# Fitting a minibinder to a RimJ/RimL family acetyltransferase

This site poses a problem of mixed chemistry: a binder has to cover exposed nonpolar side chains on a helix while accommodating the acidic and basic groups beside them. The target is a RimJ/RimL family protein N-acetyltransferase from Actinomycetes, and the binder has 64 residues. Nothing here is measured: the structures are predicted, and every effect rests on a model's score for the interface.

Target sequence: MIIVRPVSLDDADVLLEWRNDPATRAASLSTQPVDRDAHVEWLMRAIADPRRTLYIGELEGTAIGTIRFDAESDTDVEVSLTVAPRQRGKRLAGPLLKAGLALFSGDAAQNQRITARIREENAASRALFTSAGFVELGSADGVLTYALPPREVRTEAPS

Starting binder: MTLREFLEKLLGSPSEANIFIRVLKDMLGSDDLDDIEYRETEDFVYFYKKKDKDESKYVRLPVR

Folding the sequences together gives this model.
């Protein structure tokens, strides 16, 4: 069972390890490791911002990924998640997303709509978010927008 | 306890406290730690300028 909790500064080194993973760096435009002091400052800014919520997921005491909620407005929050490099391929993204959504719904304003942006060719992510109850709202430039509407804000059609 | 002493205890390191003091001043728009108060809750410590404590502008850290 994956347990999620707020990220703290005690998580800085494990998060730095994930950022400095060779496969992760090869997929980005930067080949140099991230400096630890810069990473710590970035993390402090990320966790200190009241518009951002950053959770870390653990399985049997091992950190396996992060899930982040970024308020885009008073009514919209974007979710994104990352599975730790050494934990990929173990089908952990679904449980991580489910656990993060559960904790976020308990902590956040209930009138916010949670969205995700997914490349249309990414069938795994589309299935992941559909299984979590997200519905596709639309697309632009090859990117799909999925949404999970707020539980208490549901538009009823006149009947 | 001073805000610096509190942060050193909370963060476990003087160097990390110094980094967070810089972050705190920048995010709150303050040049002076004496203008900043904090309030602890079960899940977060909230930081805000003394003149703004009834306003929505704040910075937070998880306590766990």
């Amino acid at each position: 069972m994956i347990i999620v909790r707020p990220v703290s500064l005690d998580d800085a080194d494990v998060l730095l390890e994930w950022r400095n993973d060779p496969a992760t760096r090869a997929a980005s435009l930067s080949t140099q490791p991230v400096d630890r002091d810069a990473h710590v400052e970035w993390l402090m800014r990320a966790i200190a911002d009241p518009r951002r919520t950053l959770y870390i997921g653990e399985l049997e005491g091992t950190a396996i990924g992060t899930i982040r909620f970024d308020a885009e407005s008073d009514t919209d929050v974007e979710v994104s998640l990352t599975v730790a490099p050494r934990q990929r391929g173990k089908r952990l993204a679904g449980p991580l997303l489910k656990a993060g959504l559960a904790l976020f719904s308990g902590d956040a304003a209930q009138n916010q709509r949670i969205t995700a942006r997914i490349r249309e060719e990414n069938a795994a992510s589309r299935a992941l978010f559909t299984s979590a109850g997200f519905v596709e709202l639309g697309s632009a430039d090859g990117v799909l927008t999925y949404a999970l509407p707020p539980r208490e804000v549901r538009t009823e059609a006149p009947s | 306890m001073t805000l610096r002493e509190f942060l050193e205890k909370l963060l476990g390191s003087p160097s990390e406290a110094n980094i967070f003091i810089r972050v705190l001043k920048d995010m709150l728009g303050s040049d002076d730690l004496d203008d900043i108060e904090y309030r602890e809750t079960e899940d977060f410590v909230y930081f805000y300028k003394k003149k703004d404590k009834d306003e929505s502008k704040y910075v937070r850290l998880p306590v766990r």

At the start, the binder's second helix lies against target V40, E41, M44 and R45, while its third strand and a neighbouring loop meet target I47, A48 and P50. Each round modifies the working design, meaning the best so far, and every change is to the binder.

## Round 1: L10F, E16Y, R64Q

Binder L10 has no steady target contact, E16 rests on target M44, and R64 grazes target S8. The variant is predicted to bind far better and becomes the working design.

Y16 spreads over target L9, V40 and M44, and binder F20 picks up target A48. F10 and Q64 add no contacts. An aromatic ring plausibly suits this nonpolar patch better than a carboxylate, although the changes are not tested separately.

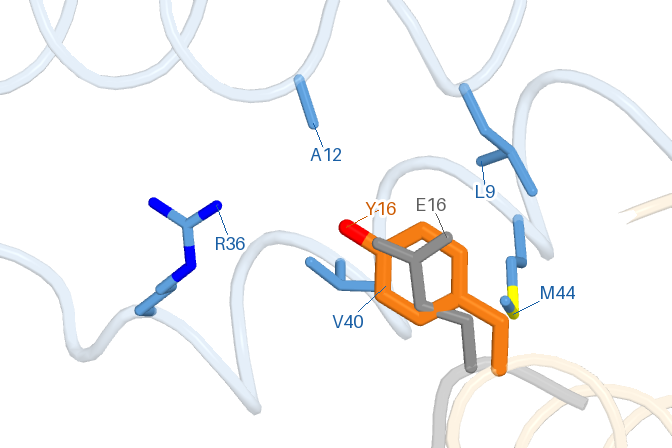
E16Y beside target L9, V40 and M44, with the old side chain gray, the new one orange and target residues blue. These views use one predicted model apiece and draw its polar contacts as dashes; the text follows the consensus of the predictions, so the two can differ.

## Round 2: V59A

Binder V59, in the third strand, packs against target A48. Trimming it is predicted to strengthen binding, and the change is kept.

A59 only brushes A48, but binder R60 now packs against that residue. Valine branches right next to the backbone, so removing that bulk may let the strand settle more comfortably.

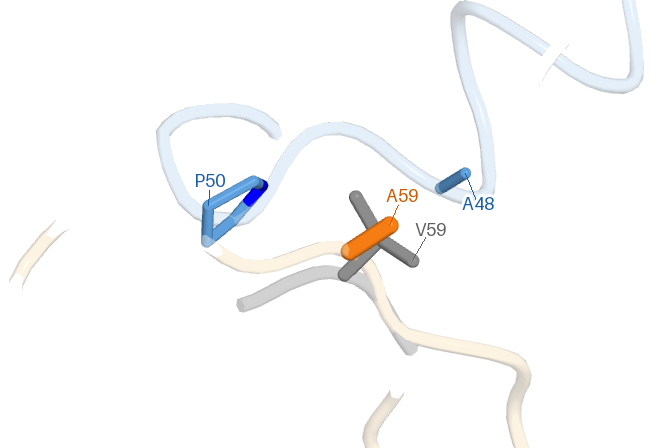
V59A with target A48 and P50.

## Round 3: A59F, R60W

Binder A59 lightly touches target A48. R60 shares a backbone hydrogen bond with A48, packs on A48 and P50, and hydrogen-bonds to the backbone of target R52. The pair scores far below the working design and is dropped.

The model finds no reliable placement for the binder. Two large rings may crowd a strand that must approach the target backbone closely.

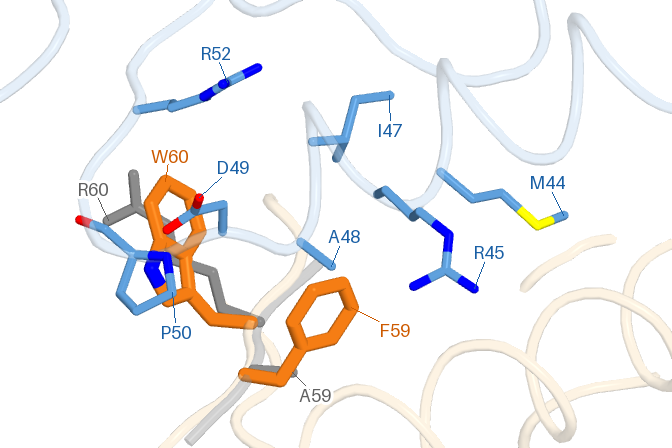
A59F and R60W overlaid on the earlier design's pose, near target A48, P50 and R52.

## Round 4: Y16F, F20W, L61V

Binder Y16 covers target L9, V40 and M44 and hydrogen-bonds to R36. F20 sits on target M44 and A48, while L61 grazes I47. Predicted binding is far worse, so none of these is retained.

The docking becomes uncertain. Phenylalanine lacks the hydroxyl that could bond to R36, and tryptophan may be too large at 20, but either explanation is a guess.

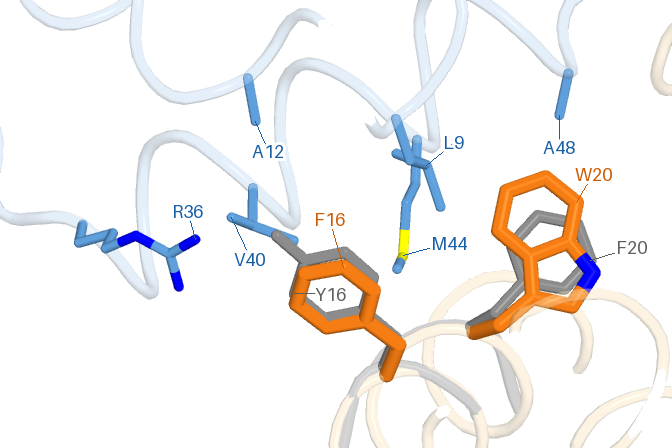
Y16F and F20W near target L9, R36, V40, M44 and A48.

## Round 5: Y16L, M27V

This pair replaces the binder tyrosine spanning target L9, R36, V40 and M44, and the methionine lying on target A48 and D49. It underperforms in silico by a wide margin and is discarded.

L16 reaches only M44, and V27 has no lasting target contact. Both are still nonpolar, which suggests that reach matters as well as hydrophobicity.

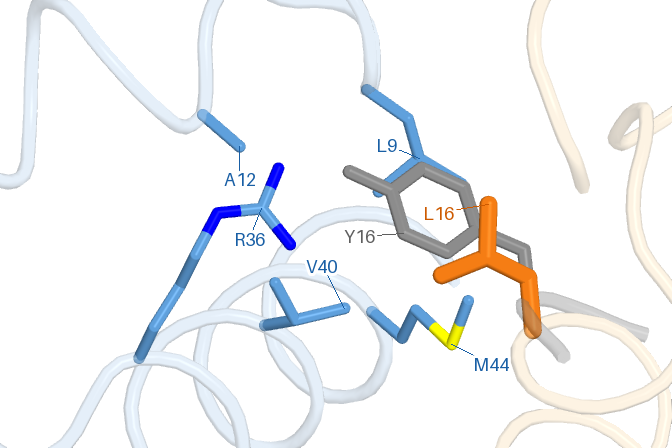
Y16L with target L9, R36, V40 and M44.

## Round 6: R22F, D26K, Y58R

Binder R22 forms a salt bridge with target E41, D26 packs and pairs with target R45, and Y58 rests on target P50. The combination is far inferior by the score and is set aside.

No dependable pose emerges. Both original ion pairs and a ring against proline disappear at once, so no single change can be blamed.

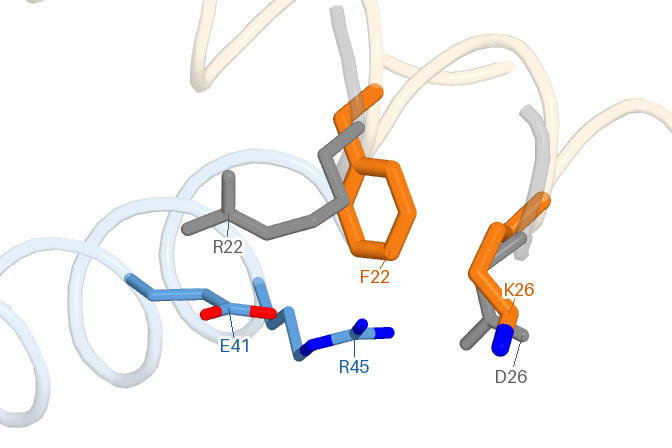
R22F and D26K near target E41 and R45.

## Round 7: Y16H, M27K, R60N

Binder Y16 covers the target patch around M44, M27 touches target A48 and D49, and R60 runs along target A48, P50 and R52. These changes are predicted to weaken binding greatly, and the working design stands.

The model cannot place this variant with confidence. Each replacement offers less nonpolar surface or a shorter reach, which may explain the loss.

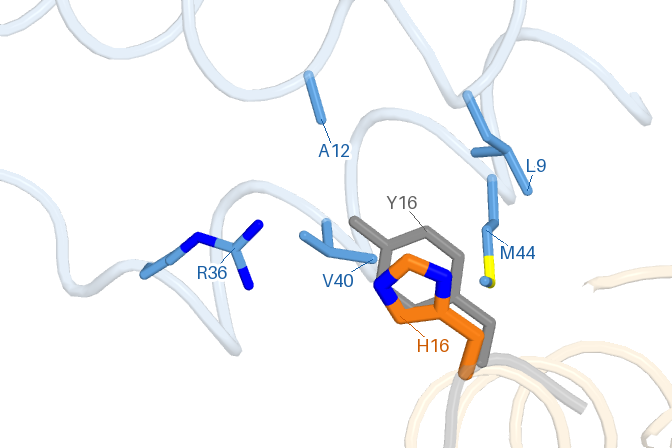
Y16H with target L9, R36, V40 and M44.

## Round 8: A59I

Binder A59 makes only glancing contact with target A48. Isoleucine scores below it, so alanine stays.

I59 does pack on A48, but binder Y58 loses target P50, and R60 stops packing on both A48 and P50. Like valine, isoleucine is β-branched, and that shape seems to gain a local contact at its neighbours' expense.

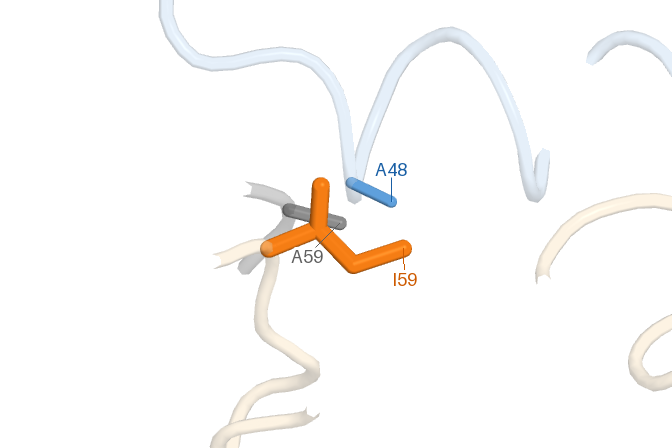
A59I beside target A48.

## Round 9: D26K, A59L

Binder D26 is salt-bridged to target R45, and A59 skims target A48. The variant outperforms the working design in silico and takes its place.

K26 pairs with target E41, joining binder R22, and L59 packs on A48. Binder I19 gains target D37 and V40, while M27 trades A48 for R45. R60 gives up its packing on A48 and its bond to R52.

The target helix offers both charges, so reversing position 26 can simply switch partners. Leucine branches farther from the backbone than isoleucine and may fit more easily. Neither change is isolated, but D26K is evidently tolerable here despite its presence in round 6.

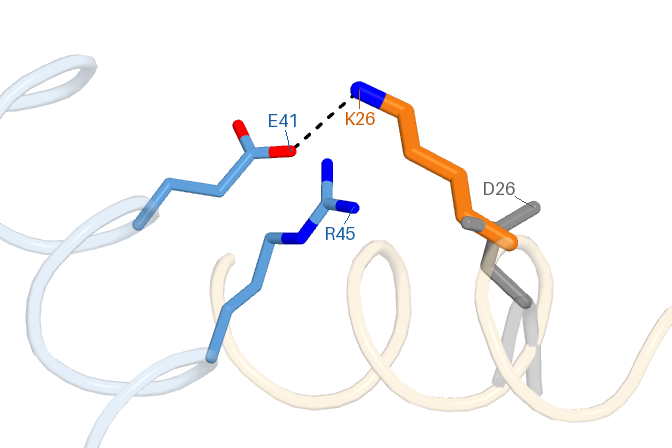
D26K with target E41 and R45.

## Round 10: Y16E, F20I, K26R

Binder Y16 and F20 both lie on target M44, and K26 pairs with target E41. The trio is predicted to bind much worse and is not kept.

Its position on the target is unresolved. Arginine preserves the charge, so removing both aromatic rings is the likelier cause.

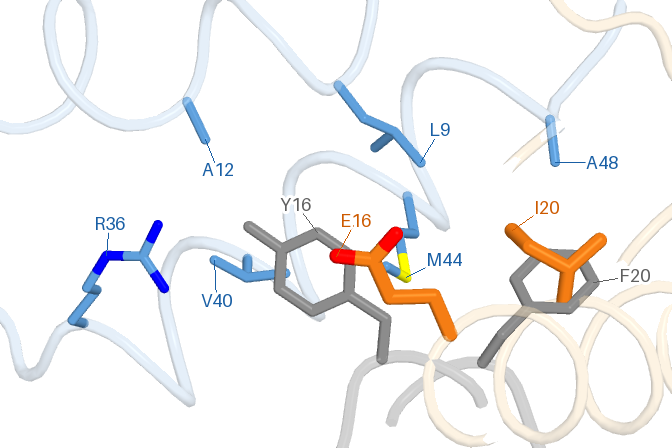
Y16E and F20I near target L9, V40, M44 and A48.

## Round 11: K26P

Binder K26 reaches from the second helix to target E41. Proline here is predicted to weaken binding sharply, so lysine remains.

No trustworthy complex is obtained. Proline cannot form the salt bridge and lacks the backbone NH used in helical hydrogen bonding, so it may disturb the helix too.

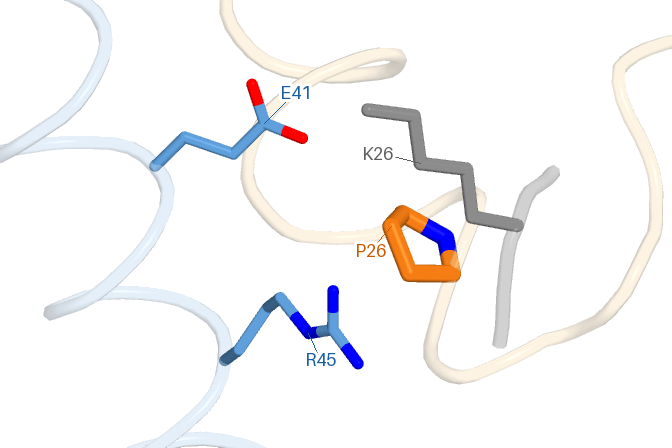
K26P overlaid on the earlier design's pose, near target E41 and R45.

## Round 12: L11E, Y58F

Binder L11 brushes target L9 and M44, and Y58 packs on target P50. The variant falls far below the working design by the score and is dropped.

The binding mode is uncertain. Y58F keeps its ring, so suspicion leans toward L11E, which puts a charge near nonpolar target residues and could unsettle the binder's own fold.

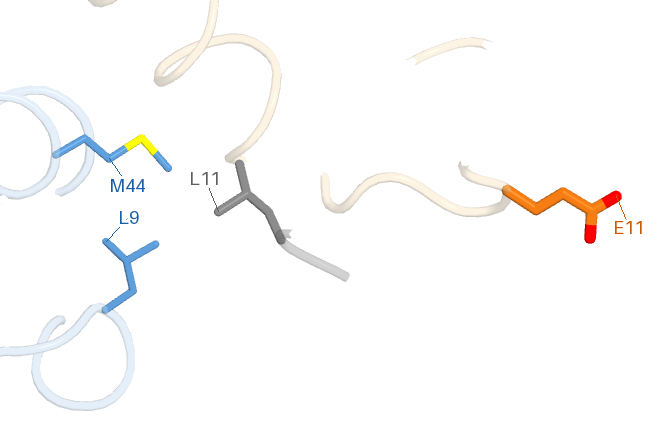
L11E overlaid on the earlier design's pose, near target L9 and M44.

## Round 13: I19L, F20Y

Binder I19 nestles among target D37, V40, E41 and M44, and F20 contacts M44 and A48. Predicted binding is much weaker, and both changes are discarded.

The model settles on no clear pose. These are modest substitutions, so the centre of the interface may have little room for a shifted branch or an added hydroxyl.

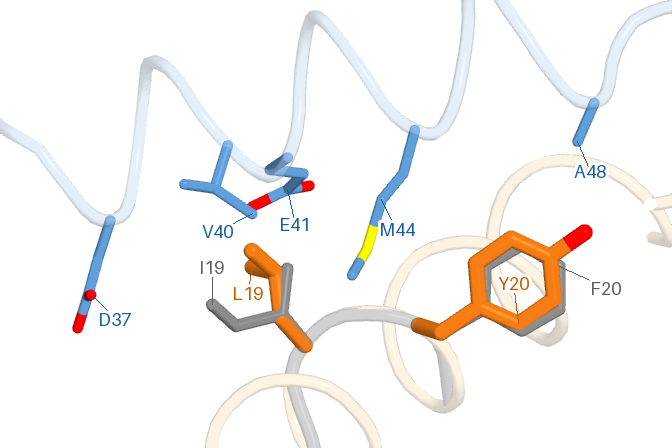
I19L and F20Y overlaid on the earlier design's pose, near target V40, E41, M44 and A48.

## Round 14: R22Q, L59I, L61V

Binder R22 pairs with target E41, while L59 and L61 both pack on target A48. This set underperforms heavily in silico and is left behind.

No convincing arrangement is found. Isoleucine at 59 echoes round 8, but neutralizing R22 or shortening L61 could also contribute.

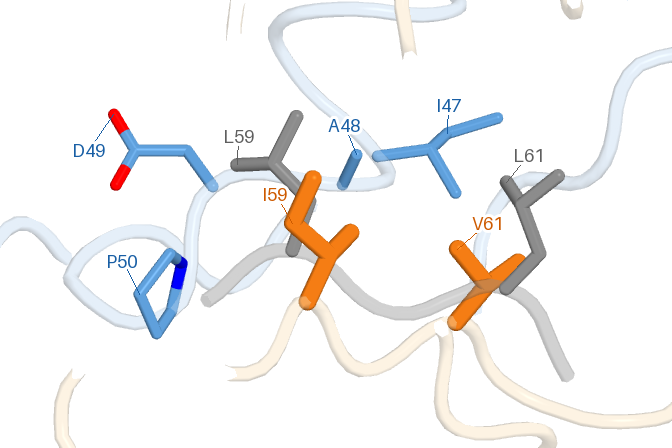
L59I and L61V near target I47, A48, D49 and P50.

## Round 15: F6L, P62F

Binder F6 has no regular target contact, and P62 just grazes target I47. The result is far inferior by the score, so the working design carries on.

Neither new residue holds a target contact, binder I19 loses target D37, and L61 loses A48. These contacts hardly explain so large a drop, and altered packing within the binder is one possibility.

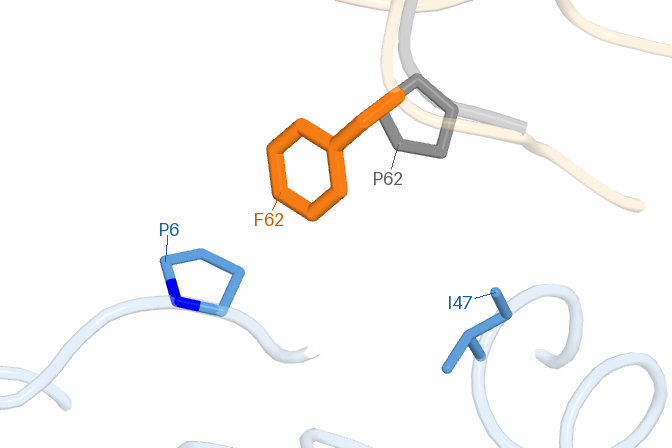
P62F with target P6 and I47.

## Round 16: Y16I, L61Y

Binder Y16 spans target L9, V40 and M44 and bonds to R36, while L61 sits on target A48. The pair is predicted to bind far worse and is not adopted.

Y61 contacts target L9, M44, I47 and A48 and hydrogen-bonds to the M44 backbone, whereas I16 touches only R36. The binder shifts, with I19 losing target E41 and M44 and F20 losing A48. Extensive new contacts apparently do not make up for the disrupted helix packing.

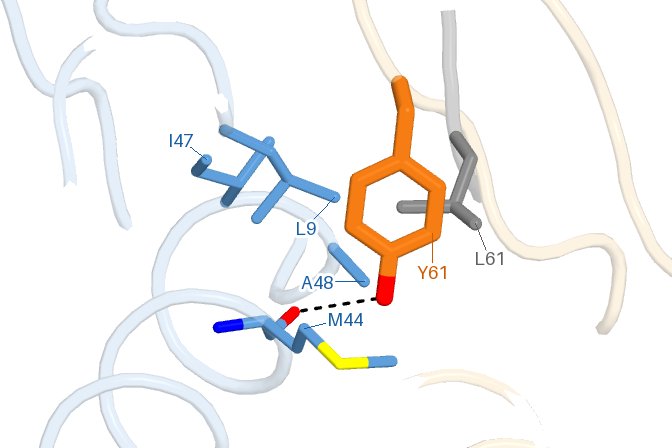
L61Y with target L9, M44, I47 and A48.

## Round 17: Y16I, I19R

Binder Y16 and I19 share target V40 and M44, with I19 also touching D37 and E41. The variant scores well below the working design, a large loss, and is dropped.

I16 scarcely reaches target L9 and M44. R19 gains a salt bridge to target D37 but approaches the like-charged R36, and binder R22 and K26 both lose E41. The new ion pair probably cannot offset those losses and the missing ring.

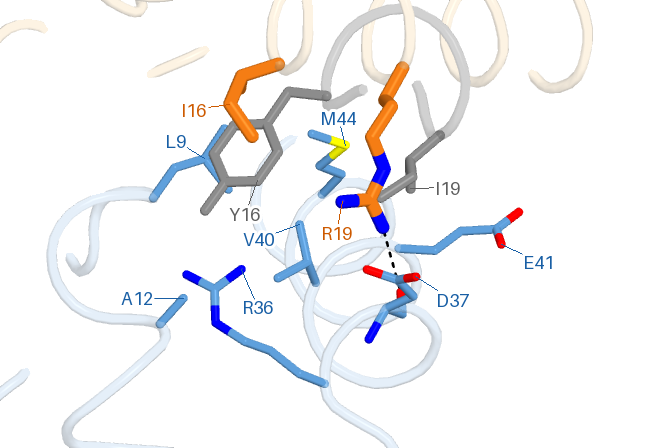
Y16I and I19R near target L9, R36, D37, V40 and M44.

## Round 18: V23I, L59P

Binder V23 packs on target R45, and L59 on target A48. The changes are predicted to weaken binding substantially and are not kept.

I23 adds target M44, but P59 barely meets A48. Binder I19 loses target D37 and V40, and K26 loses E41. Proline may distort the strand, or the larger residue at 23 may displace the helix.

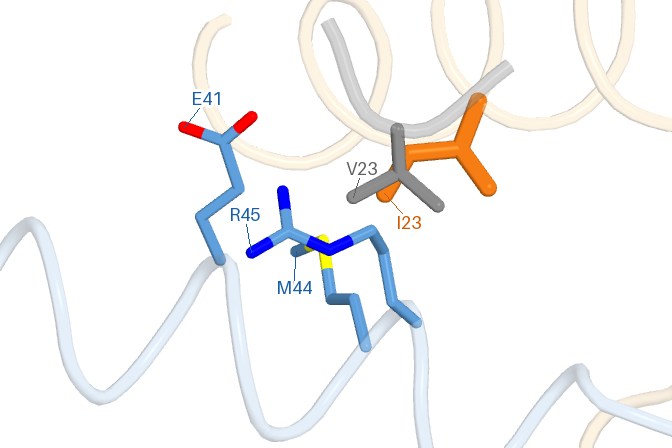
V23I with target E41, M44 and R45.

## What this target wants

The best design comes from round 9. It carries L10F, E16Y, D26K, V59L and R64Q, has a confidently modelled interface, and is predicted to bind far better than the start.

Final binder: MTLREFLEKFLGSPSYANIFIRVLKKMLGSDDLDDIEYRETEDFVYFYKKKDKDESKYLRLPVQ

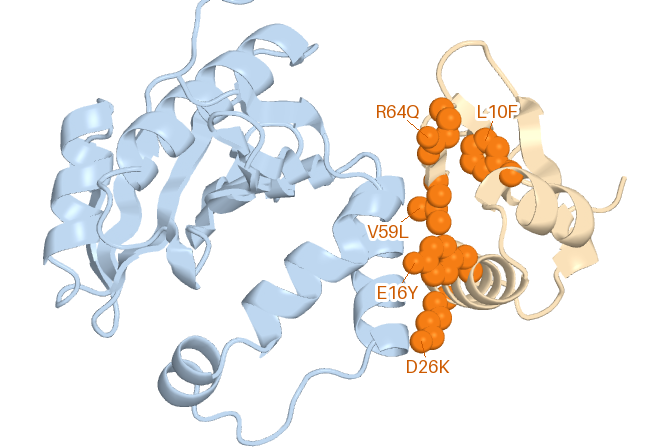
The final complex, with the target pale blue, the binder pale orange and side chains that differ from the start as orange spheres.

The predictions favor a nonpolar cover over target M44, built from binder Y16, I19 and F20. Tyrosine at 16 also reaches target L9 and V40 and hydrogen-bonds to R36. Every variant replacing one of these residues scores far lower, though each carries other changes too.

Beside that patch, they favor positive side chains at binder 22 and 26 facing target E41, with compact V23 and long, flexible M27 against target R45. Farther along, binder Y58 rests on target P50, and leucines at 59 and 61 flank the backbone hydrogen bond from R60 to target A48.

The predictions argue against β-branching at 59 and proline at 26. More tentatively, they disfavor large rings at 59 to 62, a charge at 11, and any new contact that pulls the second helix out of its packing around target M44.